Binder mutations against a cyclophilin TM1367-like protein

The target is a cyclophilin TM1367-like domain-containing protein from Hyphomicrobiales.

Target sequence: MKLILNMAGRDTCAIEIWEDRYPAVAEALRKILPVTSIAQHGKIVGDLLYFCLPVVMPNEKPQTLTEICKERRAAKGTAGGSVCFYGPRQQICIYYGDDVSPEPFELSYCGEIIEGATEMELAAVKTWTSPGVPLTLRLA

Starting minibinder: SRFERRDRRADRRALKRLLRQVEAQIPYLEEAISHDSDSGWLRFQLRQIKRQYKYVQRLLRKVEREA

Predicted structure:
């Protein structure tokens, strides 16, 4: 399942949702896309940009953030580029860089940025000083 | 890639400006901490500003390499 993230009126990156591994997340997304939301920076966690979606479901195949970062670092050399669904707060969490605090949070590690990683980093770093960035998420 | 900009000059300028803004705050926080050793909030803010500075440096180098 391929998605386009548009931030502040500019197509910023493409995201792959691994629907074979996360069919419930993928099904929930298909029901609500295209969708508009507001991006916030998760400064306490580090290199995190997140936004809410109108999706009410628990985490699918939950893993701790620490486990997710360890798995991705082993596979890709960085935690950066991971896309997670956080059921408790109805959020998509995009960890755009490797500086991620080790936390016991459980999330659904459901996808990754597949194109436009540098553009996503540039857009995300602006949210440190200019919070509340409008966005859209749509099927590619 | 269809997402990549053809010209990174504006991005480099914006990152350099942000780096200067973040760097300028460090001495003020360090001075404030030196007068109040019981300030967990100031130490937390300094830690976050240093994380931000390090990340912006890394991103600027990445953008310069891709230019």
């Amino acid at each position: 399942m391929k998605l386009i993230l548009n931030m502040a009126g500019r197509d910023t990156c493409a995201i792959e949702i691994w629907e074979d591994r996360y069919p419930a997340v993928a099904e929930a997304l298909r029901k609500i896309l295209p969708v508009t939301s507001i991006a916030q920076h998760g400064k306490i966690v580090g290199d995190l940009l997140y936004f809410c979606l109108p999706v009410v479901m628990p985490n699918e195949k939950p893993q701790t953030l620490t486990e997710i970062c360890k798995e991705r670092r082993a596979a890709k050399g960085t935690a950066g580029g991971s896309v997670c669904f956080y059921g408790p707060r109805q959020q998509i969490c995009i960890y755009y860089g490797d500086d991620v605090s080790p936390e016991p949070f459980e999330l659904s590690y459901c996808g990754e940025i597949i194109e436009g990683a540098t553009e996503m980093e540039l857009a995300a770093v602006k949210t440190w000083t200019s919070p509340g960035v409008p966005l859209t998420l749509r099927l590619a | 890639s269809r997402f990549e900009r053809r010209d990174r000059r504006a991005d480099r300028r914006a990152l350099k400006r942000l780096l200067r803004q973040v760097e300028a705050q460090i001495p003020y926080l360090e001075e404030a901490i030196s007068h109040d050793s019981d300030s967990g909030w100031l130490r937390f803010q300094l830690r976050q500003i240093k994380r931000q500075y390090k990340y912006v440096q890394r991103l600027l180098r990445k953008v310069e390499r891709e230019a």

All structures and binding outcomes here are computed, not measured.

1. The binder mutations E4L, R5D, L18H and E66R are predicted to weaken binding relative to the starting design, which remains the parent. In that design, E4 rests on target E119, R5 on target R10, L18 grazes target V125 and T129, and E66 hydrogen-bonds to target T118. The variant cannot be placed reliably, so the cause is unresolved.

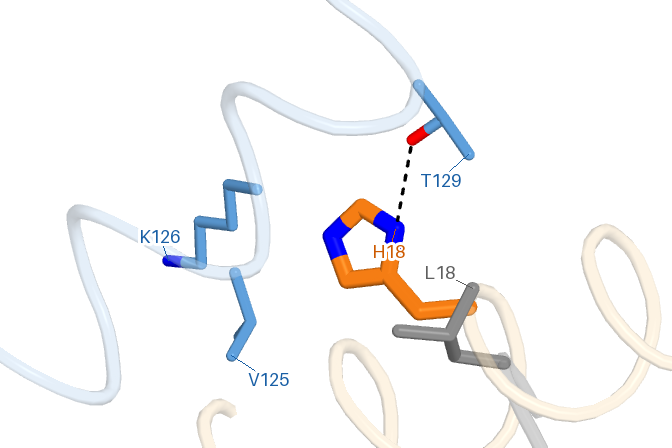
Binder L18H beside target V125, K126 and T129, with the old side chain gray, the new one orange and target residues blue. Here and below, any dashes link polar atoms that lie close in one sampled model; a bond that most other predictions lack is treated as absent in the text.

2. E4P with Y55K leaves predicted binding about level, and the parent stays. Y55 lies against target D47, Y96 and V125 and hydrogen-bonds to target E121, whereas lysine forms salt bridges with target D47 and D99. Proline gives up the contact with target E119. Charge pairing may compensate for the lost ring.

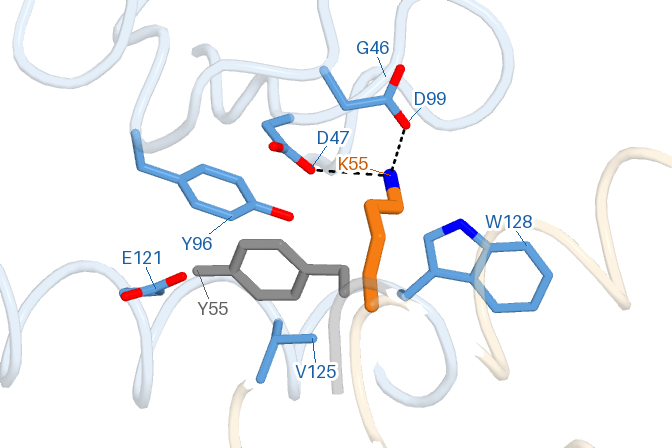
Binder Y55K among target D47, Y96, D99, E121 and V125.

3. With R51L and K62A, the design is predicted to bind far worse. In the parent, R51 pairs with target D99 and hydrogen-bonds to target S101 and the V45 backbone, while K62 engages target E121 and T118. The variant has no dependable model, but neither new side chain can make such polar bonds, a likely reason for the loss.

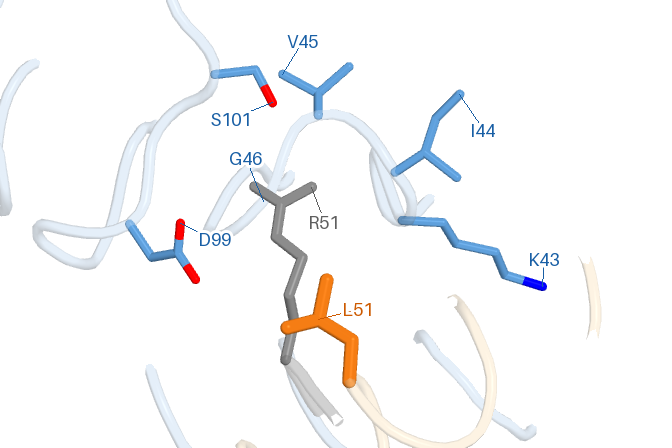
Binder R51L near target V45, D99 and S101.

4. The combination of F3I, L15V, L18H and E66K underperforms in silico. The parent's F3, in the N-terminal loop, nestles among target I4, D11 to A14, E115, G116 and E119, and L15 in the first helix touches target L122. Smaller side chains may fill these sites less well, though the variant's placement is uncertain and the other mutations may contribute.

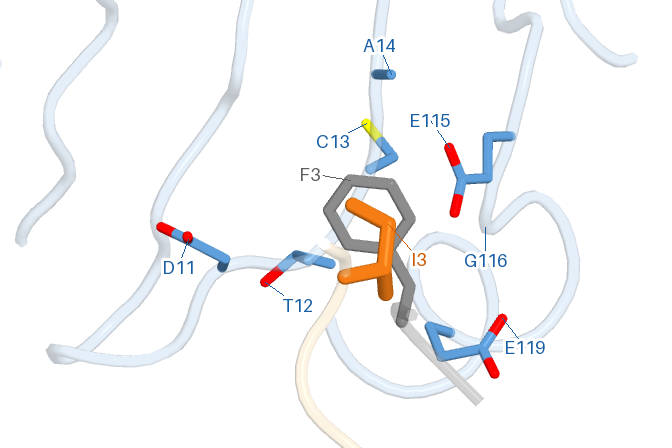
Binder F3I against target D11 to A14, E115, G116 and E119.

5. Q52L and L59Y make predicted binding weaker. Both sit in the binder's second helix, where Q52 leans on target W128 and L59 fits against target E121, L122 and V125. Tyrosine may be too bulky for the leucine's site, but no trustworthy pose confirms this.

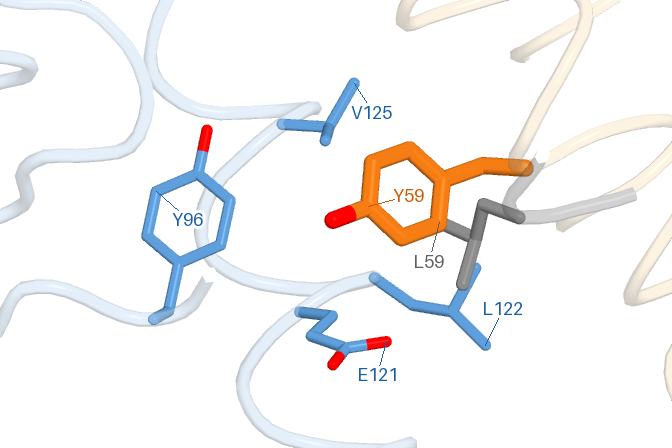
Binder L59Y near target Y96, E121, L122 and V125.

6. R51H with L59T is predicted to impair binding severely. No convincing complex emerges. Histidine, shorter than arginine and mostly neutral, probably cannot keep the salt bridge to target D99, and threonine offers less nonpolar surface to target L122 and V125.

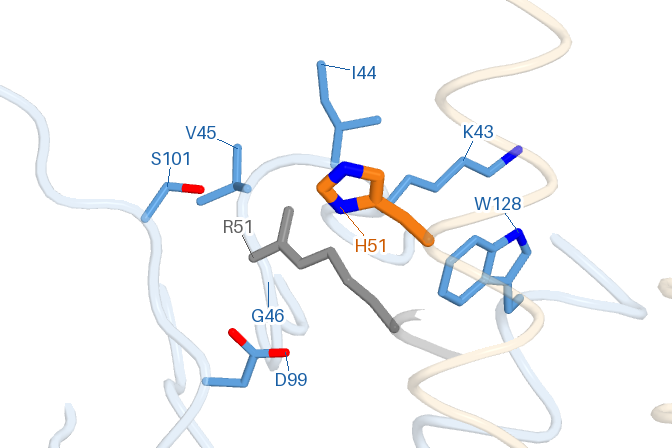
Binder R51H near target V45, G46, D99 and S101.

7. For F3E and R51L, predicted binding is far weaker. One puts a charge where the phenyl ring packs, near acidic target E115 and E119, and the other removes the partner of target D99. Both are plausible causes, inferred from the parent because the variant's position is unclear.

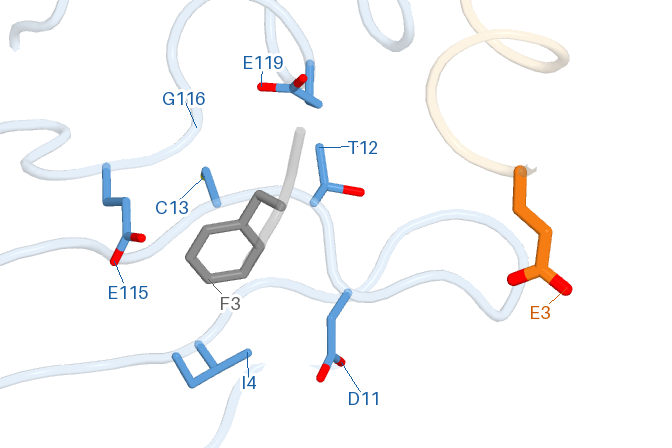
Binder F3E, laid onto the parent's pose, near target I4, C13, E115 and E119.

8. The R2D and Q52D variant is predicted to bind worse. The parent's R2 has a backbone hydrogen bond with target E115, and Q52 contacts target W128. Aspartate may suit neither an acidic neighbour nor an indole face, though no reliable model shows this.

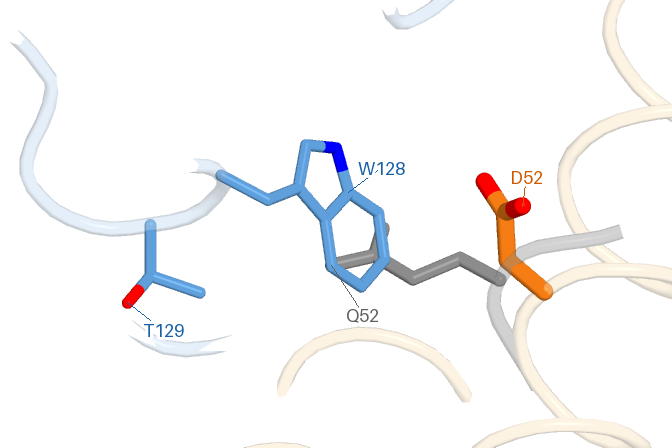
Binder Q52D beside target W128 and T129.

9. Q48K and Q52M are predicted to strengthen binding greatly, and this design becomes the parent. Where Q48 only brushes target K43, lysine lies along target I44, forms a salt bridge with target D99 and hydrogen-bonds to target S101. Binder R51 meanwhile loses its bonds to target S101 and V45. Methionine keeps the contact with target W128, offering a flexible, nonpolar chain suited to an aromatic ring, and binder D11 trades target L122 for a salt bridge with target K126. The lysine's network probably helps, but the two mutations are not tested apart.

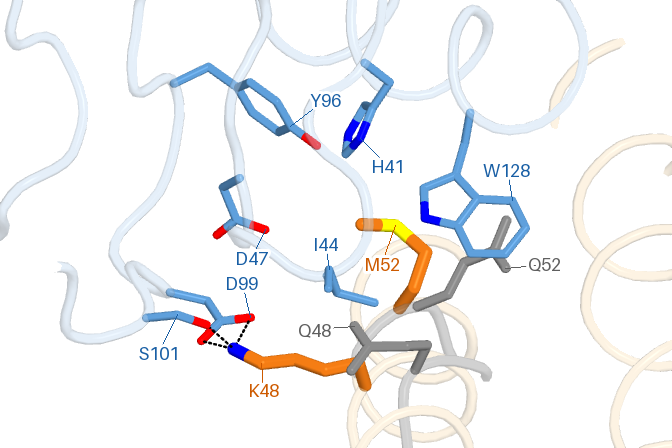
Binder Q48K and Q52M with target I44, D99, S101 and W128.

10. I49M with V63A underperforms the new parent in silico by a wide margin. Position 49 still touches target W128, but alanine loses valine's contact with target L122, and binder R5 leaves target R10. Lost nonpolar packing may contribute, although these changes hardly explain so large a drop.

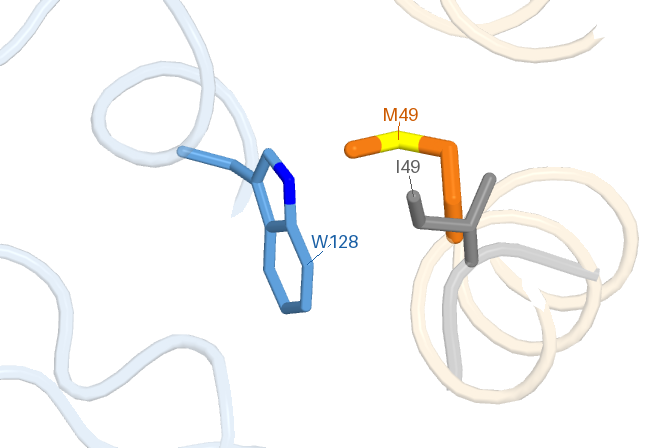
Binder I49M beside target W128.

11. R51N and Y55F are predicted to improve binding, and both are carried forward. Asparagine replaces salt bridges to target D47 and D99 with a hydrogen bond to the latter, perhaps affordable now that binder K48 supplies a charge there. Phenylalanine loses the hydrogen bond to target E121 but packs against target Y96, E121 and V125. Binder V56 gains contact with target V125, and binder D11 and L59 with target L122, suggesting a closer fit.

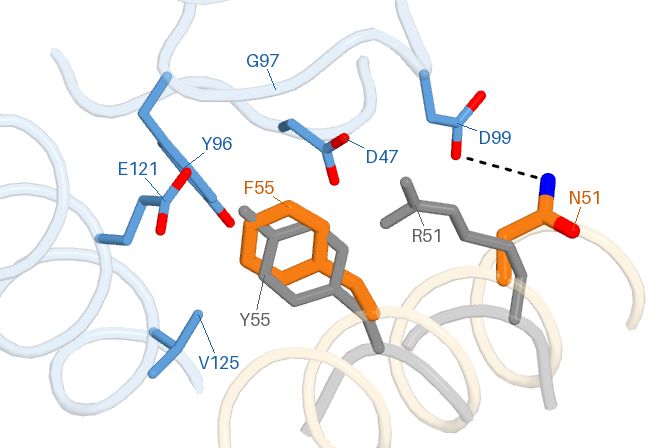
Binder Y55F and R51N with target D47, Y96, D99, E121 and V125.

12. With V22L, Q25E, F44H and I49T, predicted binding is stronger, making this the parent. Binder L22 and T49 keep their positions' contacts with target W128, and E25 now hydrogen-bonds to it. F44 only skims the surface, whereas histidine rests on target I44 and bonds to its backbone. Binder K48 also gains a bond to the target V45 backbone. The added hydrogen bonds may together explain the gain.

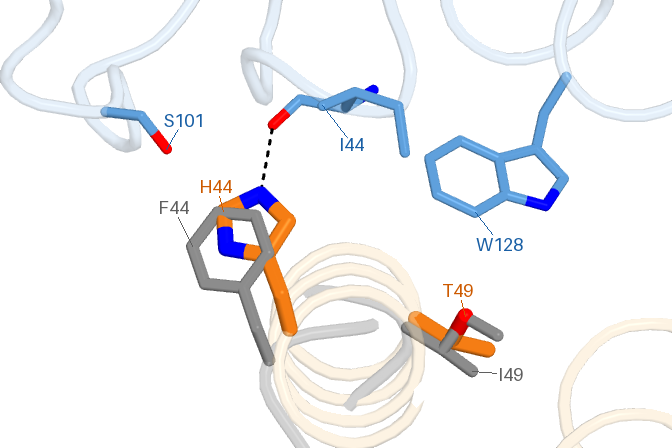
Binder F44H and I49T with target I44, S101 and W128.

13. E4P, L22Q, K48Y and F55W give a design predicted to bind much worse. It has no dependable pose. Tyrosine cannot reproduce the salt bridge from K48 to target D99, tryptophan may crowd the site between target Y96 and V125, and glutamine makes a contact with target W128 more polar.

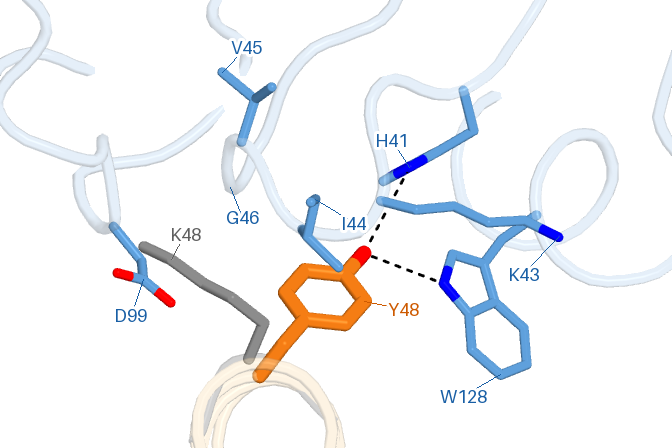
Binder K48Y near target I44, V45, G46 and D99.

14. E4R, L18Q, Q21N and W41A make little difference to predicted binding and are not kept. Q18 exchanges packing against target V125 for hydrogen bonds to its backbone and to target T129, while N21 loses its own bond to that threonine. Alanine drops the contact with target I44, and binder D11 loses its salt bridge. Gains and losses appear to cancel.

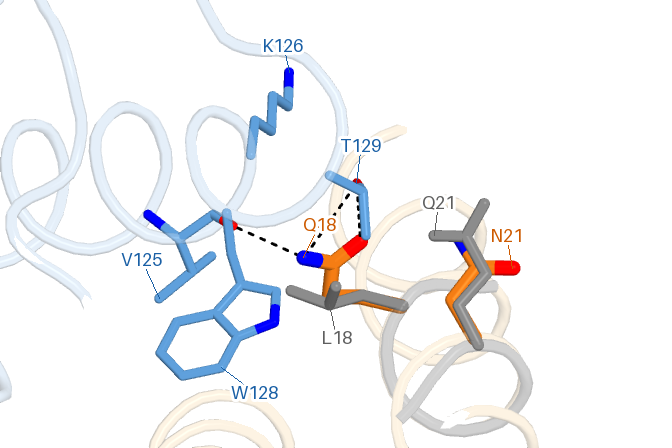
Binder L18Q and Q21N near target V125, W128 and T129.

15. Together, R8L, D11E, K62E and V63H are predicted to impair binding. The salt bridges from R8 to target E119 and from K62 to target E121 disappear. Binder E11 still pairs with target K126, but positions 11, 59 and 63 all lose contact with target L122. This target helix seems to favor both positive partners for its glutamates and cover for its leucine.

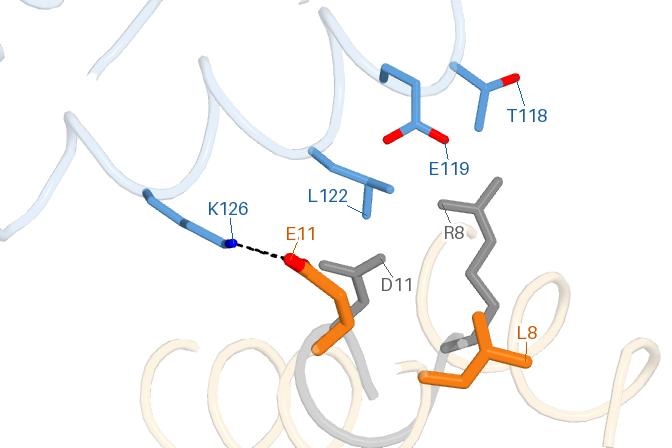
Binder D11E and R8L with target T118, E119, L122 and K126.

16. Q21A with L29W roughly matches the parent in silico and is set aside. Alanine gives up the hydrogen bond to target T129, and position 29 has no lasting target contact with either side chain. That bond therefore looks dispensable.

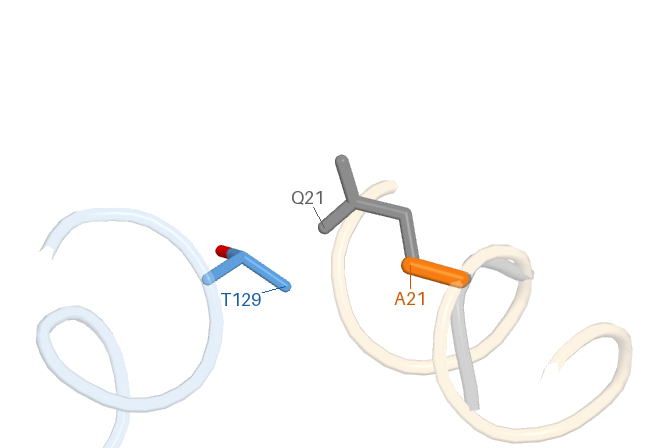
Binder Q21A beside target T129.

17. L18W, Q21E, L59N and K62Q are predicted to weaken binding sharply. The variant cannot be positioned with confidence. Judging from the parent, asparagine brings a polar group to target L122 and V125, glutamine forfeits the salt bridge to target E121, and tryptophan may be too large beside target V125.

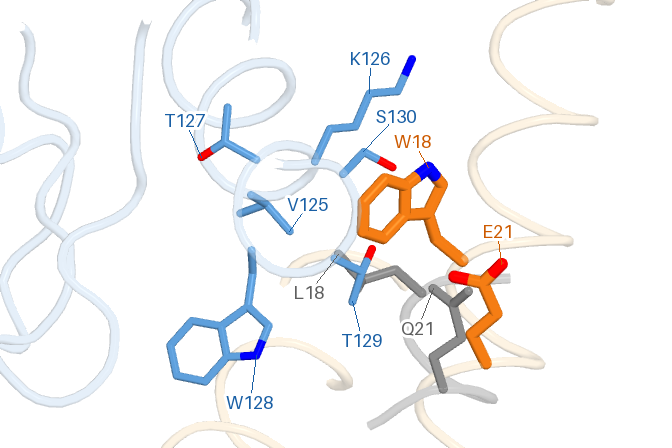
Binder L18W and Q21E along target V125 to S130.

18. With R5Q, L22K, W41Q and F55V, predicted binding is much weaker. Valine barely reaches the target where F55 fits against target Y96, E121 and V125. Binder Q41 loses target I44 and binder Q21 loses target T129, although K22 still touches target W128 and Q5 hydrogen-bonds to target R10. The underfilled site at position 55 is a plausible cause, but it is not isolated.

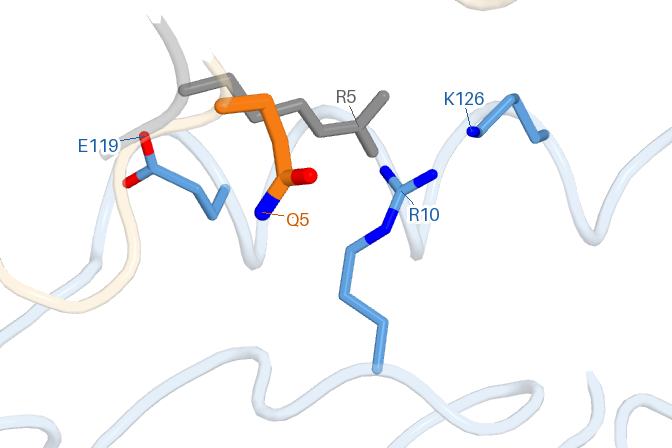
Binder R5Q near target R10, E119 and K126.

19. R5K with L59F underperforms in silico. Lysine keeps essentially the contacts of arginine. Phenylalanine, however, touches target T118 instead of V125, while binder K62 loses its hold on that threonine and binder F3 loses target E119. The larger ring may displace K62, making L59F the likelier cause.

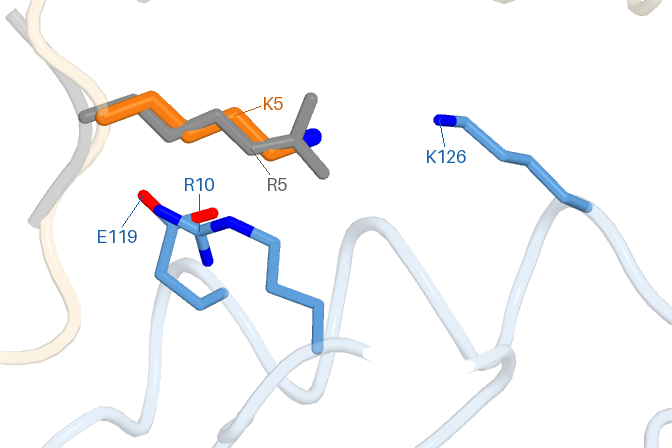
Binder R5K near target R10, E119 and K126.

The best design is that of round 12, which carries V22L, Q25E, F44H, Q48K, I49T, R51N, Q52M and Y55F and is predicted to bind far better than the start.

Final sequence: SRFERRDRRADRRALKRLLRQLEAEIPYLEEAISHDSDSGWLRHQLRKTKNMYKFVQRLLRKVEREA

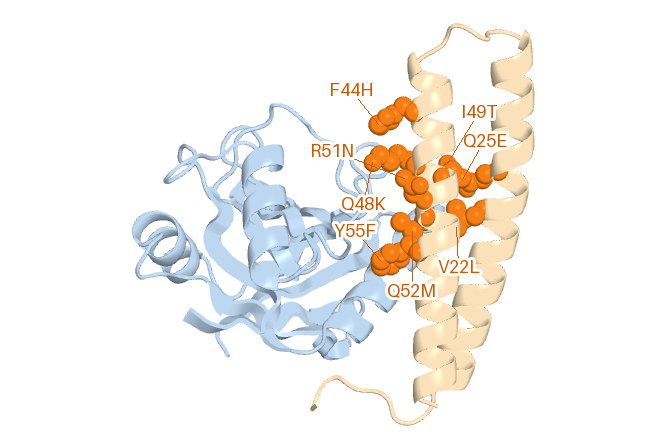
The final complex, with the target pale blue, the binder pale orange and side chains that differ from the start as orange spheres.

The predictions favor a binder whose second helix carries most of the interface, although every round combines mutations, so single-position preferences are inferences. Around target D99 and the I44 to G46 loop, they favor a positive charge and hydrogen-bonding groups, supplied by binder K48, N51 and H44. Target W128 is best served by packing from binder M52, L22 and T49, with a hydrogen bond from binder E25. Across target Y96, L122 and V125, the favored cover is nonpolar: binder F55, V56, L59 and V63. Binder R8 and K62 pair with target E119 and E121, and binder F3 anchors the N-terminal loop with its ring.

The predictions disfavor designs that remove the partners of these acidic target residues, replace binder F3, shrink binder F55 or V63 to small side chains, or exchange binder L59 for an aromatic or polar residue. Binder positions 4, 21, 29 and 41 appear more forgiving.